The target is a bacterial CHP02436-containing protein.

Target sequence: MNEQEFKDRTKKLALRVIRLVGKLPNNYIAEVIGKQLLRSATSVGANYRAACRGKSTADLIAKLGIVLEEADECLYWMEILIEAELVAAEKLKSLMSETNEIVAMIVASIKTLRTKTKPQPKI

Starting nanobody, numbered sequentially: EVQLVESGGGLVQPGRSLTLSCAASGFTISTAVLGWYRQAPGKQRELVAAIIPFMTVYADSVKGRFTISRDNAKNSIYLQMNSLRPEDTALYYCAAVHYRTNEEYWGQGTQVTVSS

The predicted pose of the binder on its target:
């Protein structure tokens, strides 16, 4: 997967969340949670684009940290939608799985990009 | 059982080239973030190059001279080092972070010495 493919993948996440939020029940609680989810989901791709413009490894790590926070926040709001019984869990399973995969790739990337001490020897 | 085994280190003259190889076993490299690190005597370990899921990243000191690559069919990672300088002298490590489990794997290191 390349830089452009991940830009597209994160944009697709945002578009899927837009469609989800548009189908939420018409009540105040769903509206508040939906706004939070919409902000965080659209910020994932926006901050990833900013990370791609980083000029140093340290800058890239910092910007990927922001992408991670926004993606993890998406998961949180989706969990809240399920536990508040505003969306059935099966309706969010695929979207949460995709978001979890994005989180996993960013976590591993940050871990690799950081300067590390020598690991404990394996025996 | 996961293993990373580096090879290709040695003593070379300045301006010459070396290719480091890292054979992975016990996991598929396409499921991990891959990197080469180096540690010179008396210095902190530093990232040289990485293949993250969506880009390659290089330390400023090696850009244009070093190239990281992988061969999924051979389950192997490579570091092509061109225009070597004495300051590239270090112990070079291959590393992987399996992004599903977040486990880190490290090789034993291979010594690269650039000297006249």
């Amino acid at each position: 997967m390349n830089e452009q493919e991940f830009k597209d993948r994160t944009k697709k996440l945002a578009l899927r969340v837009i469609r989800l939020v548009g189908k939420l029940p018409n009540n105040y609680i769903a509206e508040v949670i939906g706004k939070q989810l919409l902000r965080s989901a659209t910020s994932v791709g926006a901050n990833y684009r900013a990370a791609c413009r980083g000029k140093s490894t340290a800058d890239l790590i910092a910007k990927l940290g922001i992408v991670l926070e926004e993606a993890d926040e998406c998961l949180y709001w989706m969990e809240i939608l399920i536990e508040a019984e505003l969306v059935a869990a099966e309706k969010l399973k695929s979207l949460m799985s995709e978001t979890n995969e994005i989180v996993a790739m960013i976590v591993a990337s940050i871990k690799t990009l950081r300067t590390k001490t020598k690991p404990q020897p394996k025996i | 059982e996961v293993q990373l085994v580096e090879s290709g280190g040695g003593l070379v003259q300045p301006g010459r080239s070396l290719t480091l190889s890292c054979a992975a076993s016990g996991f598929t490299i396409s499921t991990a973030v891959l990197g080469w690190y180096r540690q010179a005597p008396g210095k902190q370990r530093e990232l040289v190059a990485a293949i993250i899921p969506f880009m390659t990243v290089y330390a400023d000191s090696v850009k244009g001279r070093f190239t990281i690559s992988r061969d999924n069919a051979k389950n192997s990672i490579y570091l092509q080092m061109n225009s070597l300088r004495p300051e590239d002298t270090a112990l070079y490590y291959c590393a992987a972070v399996h992004y599903r489990t977040n486990e880190e794997y490290w090789g034993q290191g291979t010594q690269v010495t650039v000297s006249s």

Nothing here has been measured in an assay; every structure and every effect on binding is a model's prediction.

## Trial 1: E104R

The binder's E104, in CDR3, lies against the target's K111 and forms salt bridges with K111 and K116. The prediction places E104R above the starting design, and the variant becomes the template, the best design so far and the basis for further substitutions. R104 still lies against K111 and hydrogen-bonds to its backbone, while the binder's W106 reaches the target's T117. The salt bridges are apparently dispensable, perhaps because water competes well for exposed charges.

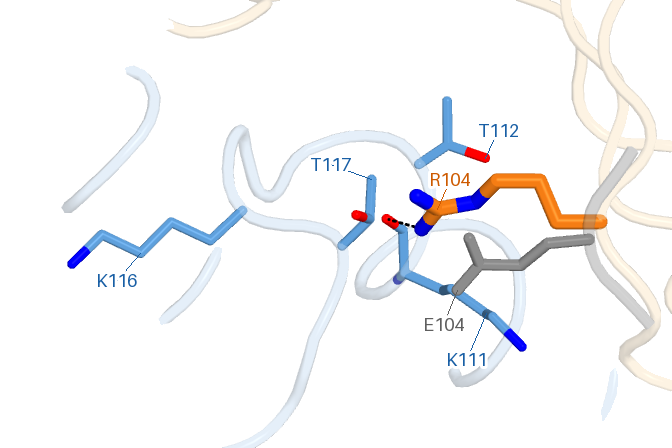
E104R is shown with the old side chain in gray, the new one in orange, and target residues K111, T112, K116 and T117 in blue. The close-ups each come from a single predicted structure, whose polar contacts are dashed; the text goes by what most predictions agree on, which may be fewer bonds.

## Trial 2: F54K

In CDR2, F54 nestles among the target's E3, F6, Y48 and L64, with a backbone-to-backbone hydrogen bond to E3. Were the binder to take on F54K, the predicted result would be a large loss of binding, so F54 stays. The model cannot place this variant reliably. A likely cause is the cost of putting a charge among mostly hydrophobic side chains.

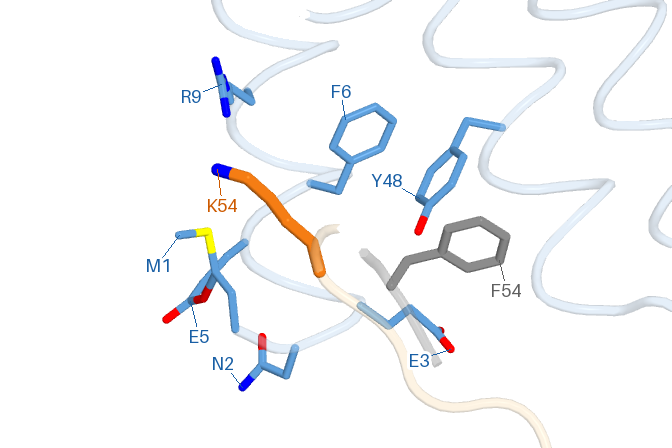
F54K is shown with target residues including E3, F6, R9 and Y48.

## Trial 3: I52H

I52, also in CDR2, rests on the target's S109 and L113. The I52H variant is predicted to bind far worse than the template and is dropped. H52 keeps both neighbors and adds a hydrogen bond to S109, but contacts shift elsewhere: the binder's P53 meets the target's M1 and N2, and F54 loses the target's L64. A rigid, polar ring may unsettle the loop by more than a hydrogen bond can repay.

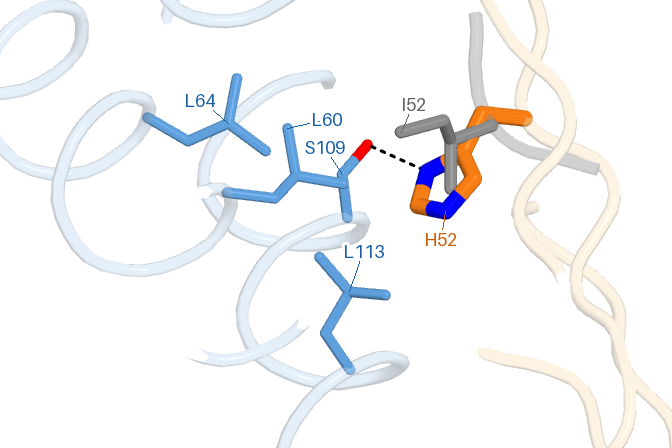
I52H appears beside target residues L60, L64, S109 and L113.

## Trial 4: M55Y

M55 of CDR2 touches the target's L60. With M55Y, the binder is expected to bind less tightly, so methionine remains. Y55 keeps L60 and adds the target's E3, so the contacts alone do not explain the loss.

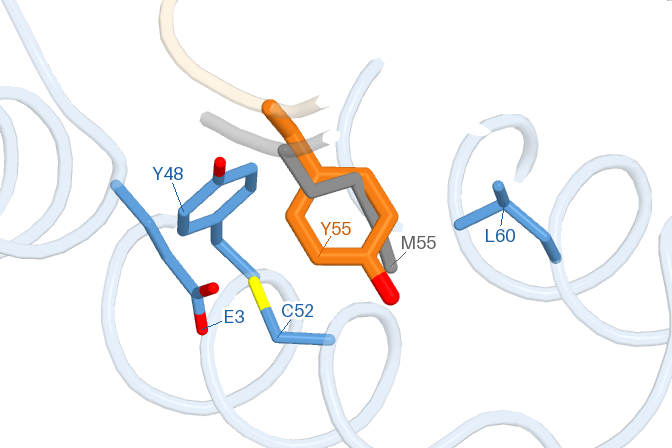
M55Y appears with target residues E3, Y48, C52 and L60.

## Trial 5: V33T

In CDR1, V33 sits on a target helix at A108, S109 and T112. Modelling places V33T above the template, and the substitution is carried forward. T33 keeps those contacts and hydrogen-bonds to T112 and the backbone of A108. Threonine is nearly valine's shape, with a hydroxyl replacing a methyl, so it probably adds polar interactions without disturbing the fit.

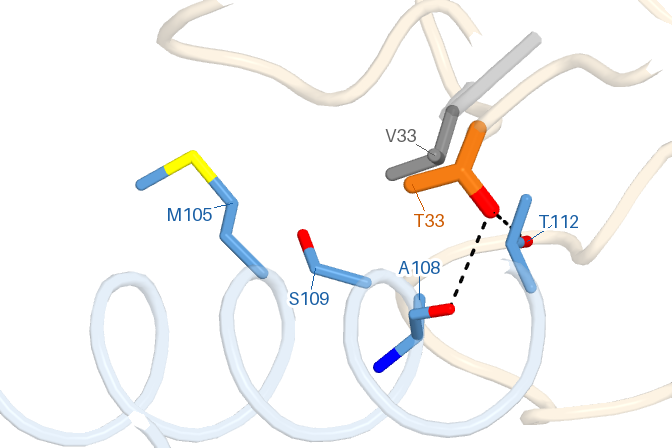
V33T is drawn with target residues M105, A108, S109 and T112.

## Trial 6: R104Y

The binder's R104 lies along the target's K111 and hydrogen-bonds to its backbone. Were the binder to adopt R104Y, predicted binding would be about the same, so the template keeps arginine. Y104 preserves both interactions and also touches the target's T117. This suggests that the position does not need a positive charge.

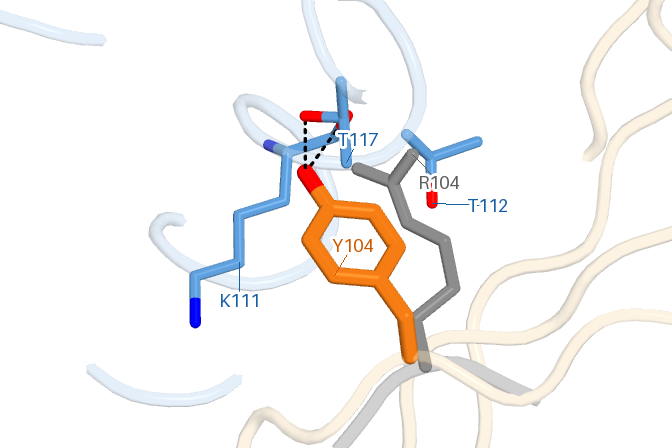
R104Y is drawn with target residues K111, T112 and T117.

## Trial 7: I52L

In the current template, I52 touches only S109 on the target. The I52L variant is predicted to bind better and becomes the new template. L52 spans the target's S109, T112 and L113. Nearby, the binder's F54 gains the target's S109, and M55 gains the target's E3 and Y48. Leucine keeps the hydrophobic character that histidine gives up, and branching farther from the backbone than isoleucine may seat it better on the helix.

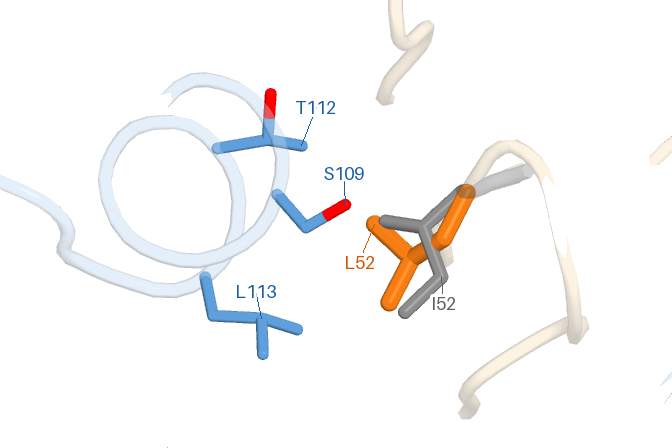
I52L is shown beside target residues S109, T112 and L113.

## Trial 8: Y99F

Y99, in CDR3, leans on the target's A108. With Y99F, the binder is expected to bind about as tightly, and the template is unchanged. F99 touches the target's M105 as well as A108. The tyrosine hydroxyl seems to contribute little.

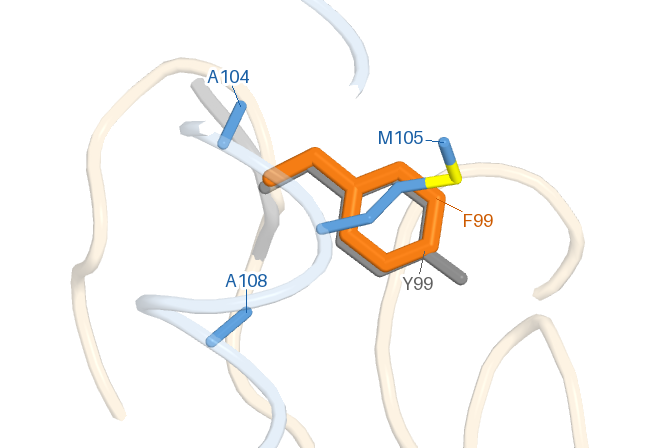
Y99F is shown with target residues A104, M105 and A108.

## Trial 9: F54M

The binder's F54 now contacts the target's F6, Y48, L64, I106 and S109, alongside its backbone bond to E3. The prediction puts F54M below the template, and it is set aside. M54 holds that bond and touches F6 and Y48, but loses L64, I106 and S109. Being hydrophobic is apparently not enough, as a slender chain probably fills this pocket less well than a broad ring.

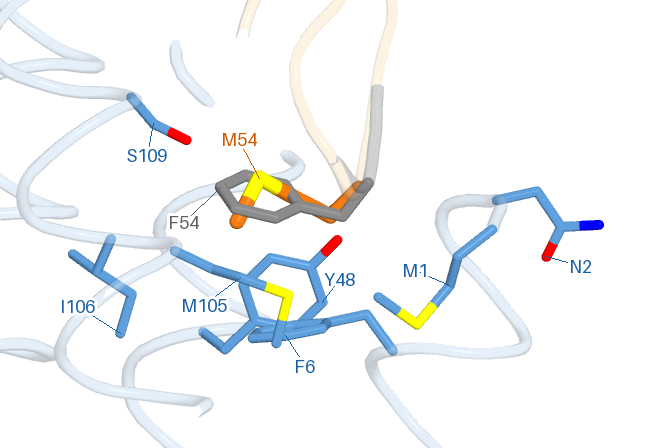
F54M appears among target residues including F6, Y48, I106 and S109.

## Trial 10: N102A

N102 of CDR3 hydrogen-bonds through its backbone to the target's K111. Were the binder to carry N102A, the expected result would be essentially no change in binding, so N102 stays. A102 makes the same bond, which likely explains the tolerance: trimming a side chain leaves the backbone's bonding groups available.

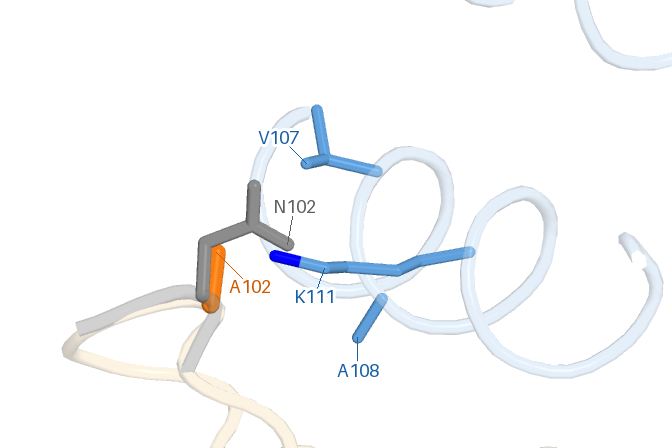
N102A appears with target residues V107, A108 and K111.

## Trial 11: T33F

The binder's T33 touches the target's A108 and T112 and hydrogen-bonds to both. The T33F variant's modelled binding is worse than the template's, so threonine is retained. F33 spreads over the target's M105, A108, S109 and T112 but makes neither hydrogen bond. In CDR3, Y99 leaves A108 and, together with R100, engages the target's E101. The wider contact probably cannot offset the missing hydroxyl and the extra bulk.

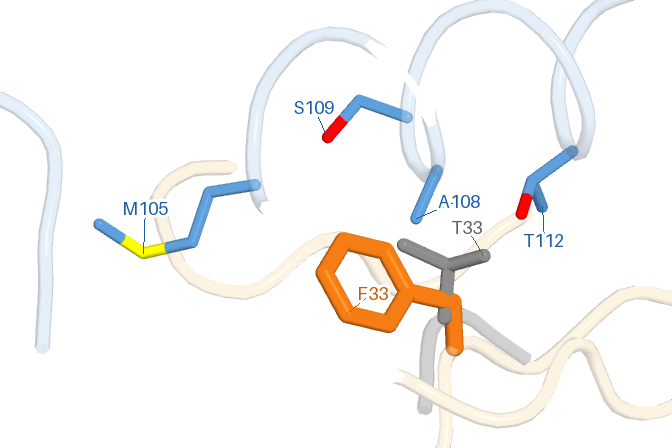
T33F is drawn beside target residues M105, A108, S109 and T112.

## Trial 12: V97A

V97, in CDR3, fits against the target's A108, K111 and T112. With V97A, the binder is expected to bind less tightly, and valine is kept. A97 only grazes T112, and the binder's T33 loses its hydrogen bond to A108. Removing two methyl groups likely leaves a gap against the helix.

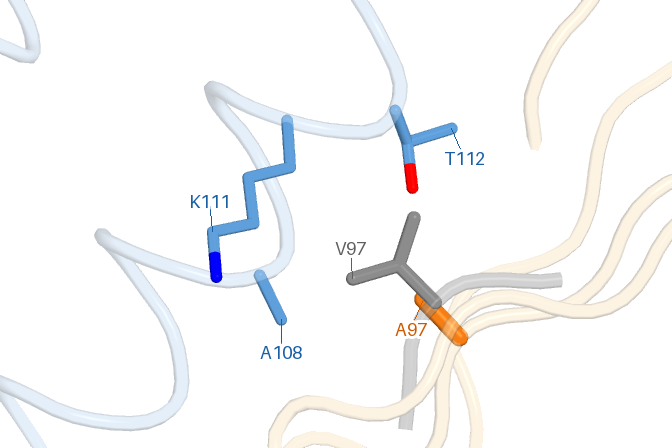
V97A is drawn with target residues A108, K111 and T112.

## Trial 13: F54S

The binder's F54 occupies the pocket lined by the target's F6, Y48, L64, I106 and S109. Modelling places F54S far below the template, and it is discarded. S54 keeps the backbone bond to the target's E3 and adds hydrogen bonds to the backbones of E3, F6 and K7, but all the ring's packing is gone. Such bonds, which water could also supply, seem a poor trade for buried hydrophobic surface.

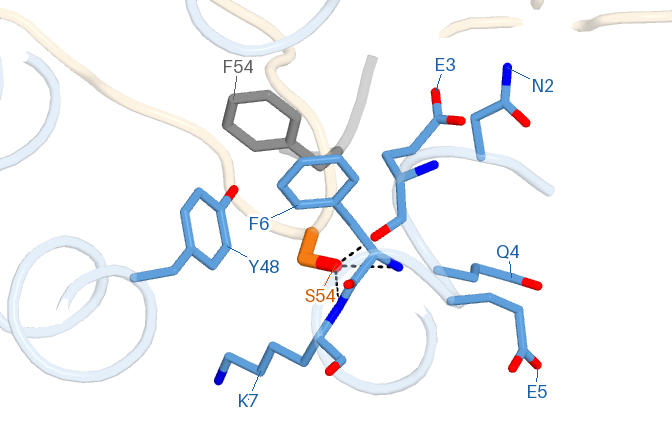
F54S is shown with target residues including E3, F6, K7 and Y48.

## Trial 14: A50M

A50, in CDR2, only brushes the target's T112 and L113. Were the binder to take on A50M, the predicted result would be a large loss of binding, so alanine stays. M50 presses on T112, but the binder's L47 loses L113, and its T33 and M55 lose the bond to the target's A108 and the contact with E3, respectively. Although the binder's F54 gains contacts, the longer side chain probably crowds an already close fit.

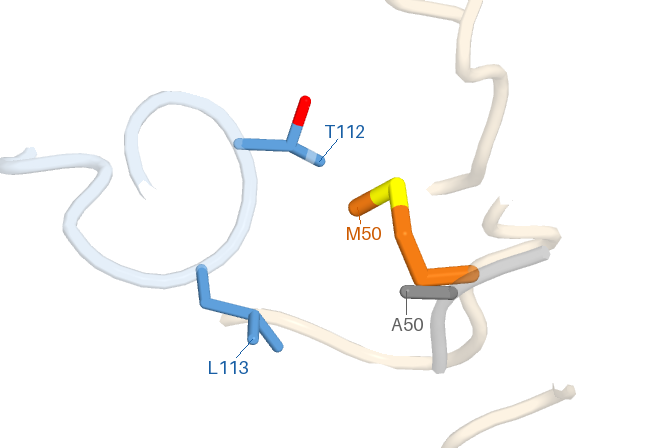
A50M is shown beside target residues T112 and L113.

## Trial 15: Y99W

The binder's Y99 has the target's A108 as its only partner. The Y99W variant is predicted to bind about as well as the template and is not adopted. W99 touches the target's M105 instead. Together with Y99F, this suggests room for aromatic rings of different sizes, with no clear preference.

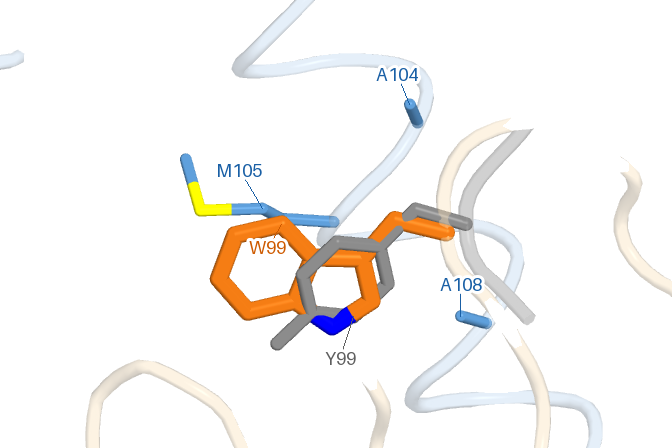
Y99W appears with target residues A104, M105 and A108.

## Trial 16: L34G

L34 of CDR1 makes only glancing contact with the target's T112. With L34G, the binder is expected to bind about as tightly, and the template keeps leucine. G34 is similarly marginal, which may explain the result. The binder's T33 loses its bond to the target's A108 here too, so that bond alone is unlikely to account for the outcomes of V97A and A50M.

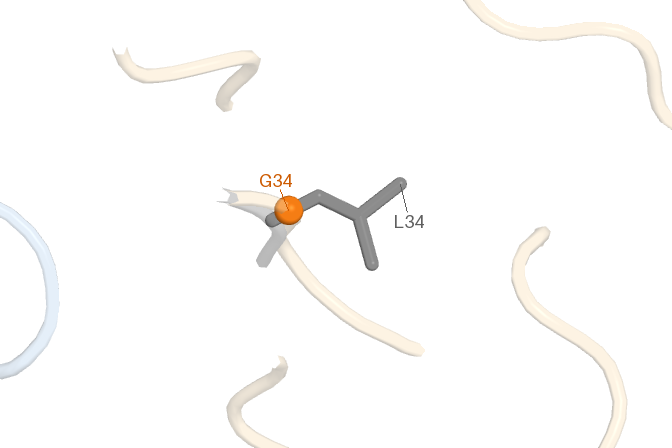
L34G is shown with no target residue close enough to be drawn.

## Trial 17: E103A

E103, in CDR3, has no lasting contact with the target. The prediction places E103A about level with the template, which stays as it is. A103 has no steady partner either, so the position appears to lie outside the working interface.

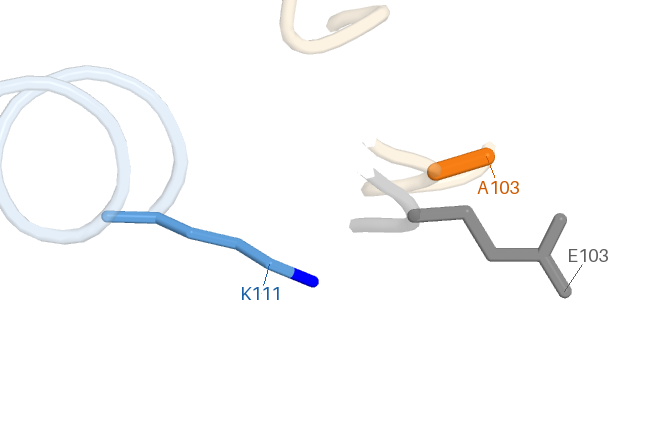
E103A is drawn with target residue K111.

## Trial 18: R104Q

The binder's R104 now rests on the target's K111 and hydrogen-bonds to the backbones of K111 and K116. Were the binder to adopt R104Q, predicted binding would hardly change, so arginine remains. Q104 lacks those bonds but touches the target's K111 and T117. Since arginine, tyrosine and glutamine fare alike, the gain from E104R may owe more to removing glutamate than to any bond arginine makes.

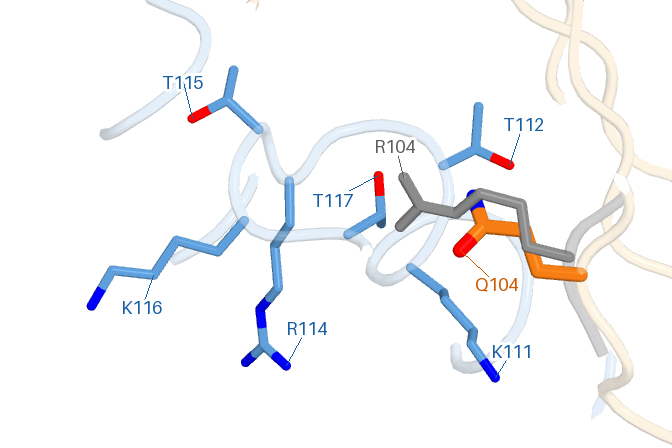
R104Q is drawn with target residues including K111, K116 and T117.

## The final design

The best design carries V33T, I52L and E104R. It is predicted to bind far better than the starting nanobody, and its interface is modelled with confidence.

Final sequence: EVQLVESGGGLVQPGRSLTLSCAASGFTISTATLGWYRQAPGKQRELVAAILPFMTVYADSVKGRFTISRDNAKNSIYLQMNSLRPEDTALYYCAAVHYRTNERYWGQGTQVTVSS

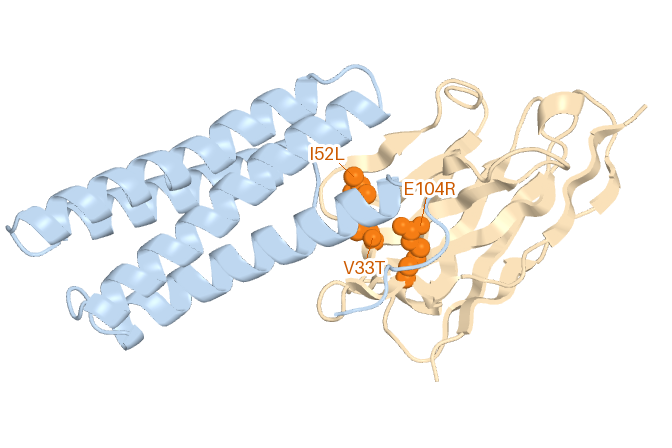
The whole final complex is shown with the target in pale blue, the binder in pale orange, and the side chains that differ from the start as orange spheres.

## What this target wants from a binder

The predictions favor an aromatic anchor at binder position 54, filling the pocket formed by the target's F6, Y48, L64 and I106. Phenylalanine does best of the residues tried; methionine falls short, and serine and lysine fall far short. Beside it, position 55 prefers methionine to tyrosine.

Along the target helix from A108 to L113, they favor closely matched shapes: a small, hydrogen-bonding threonine at binder position 33, a hydrophobic leucine at 52, valine at 97 and a small alanine at 50. They disfavor bulk at 33 or 50, histidine at 52 and a shorter side chain at 97.

Elsewhere the predictions allow more freedom. Binder position 104 accepts arginine, tyrosine or glutamine, while glutamate is disfavored despite the target's nearby lysines. Position 99 takes any of the aromatic residues tried, and the side chains at 34, 102 and 103 matter little to modelled binding. Added hydrogen bonds are favored where the packing survives, as with V33T, and do not make up for a lost or disturbed hydrophobic fit.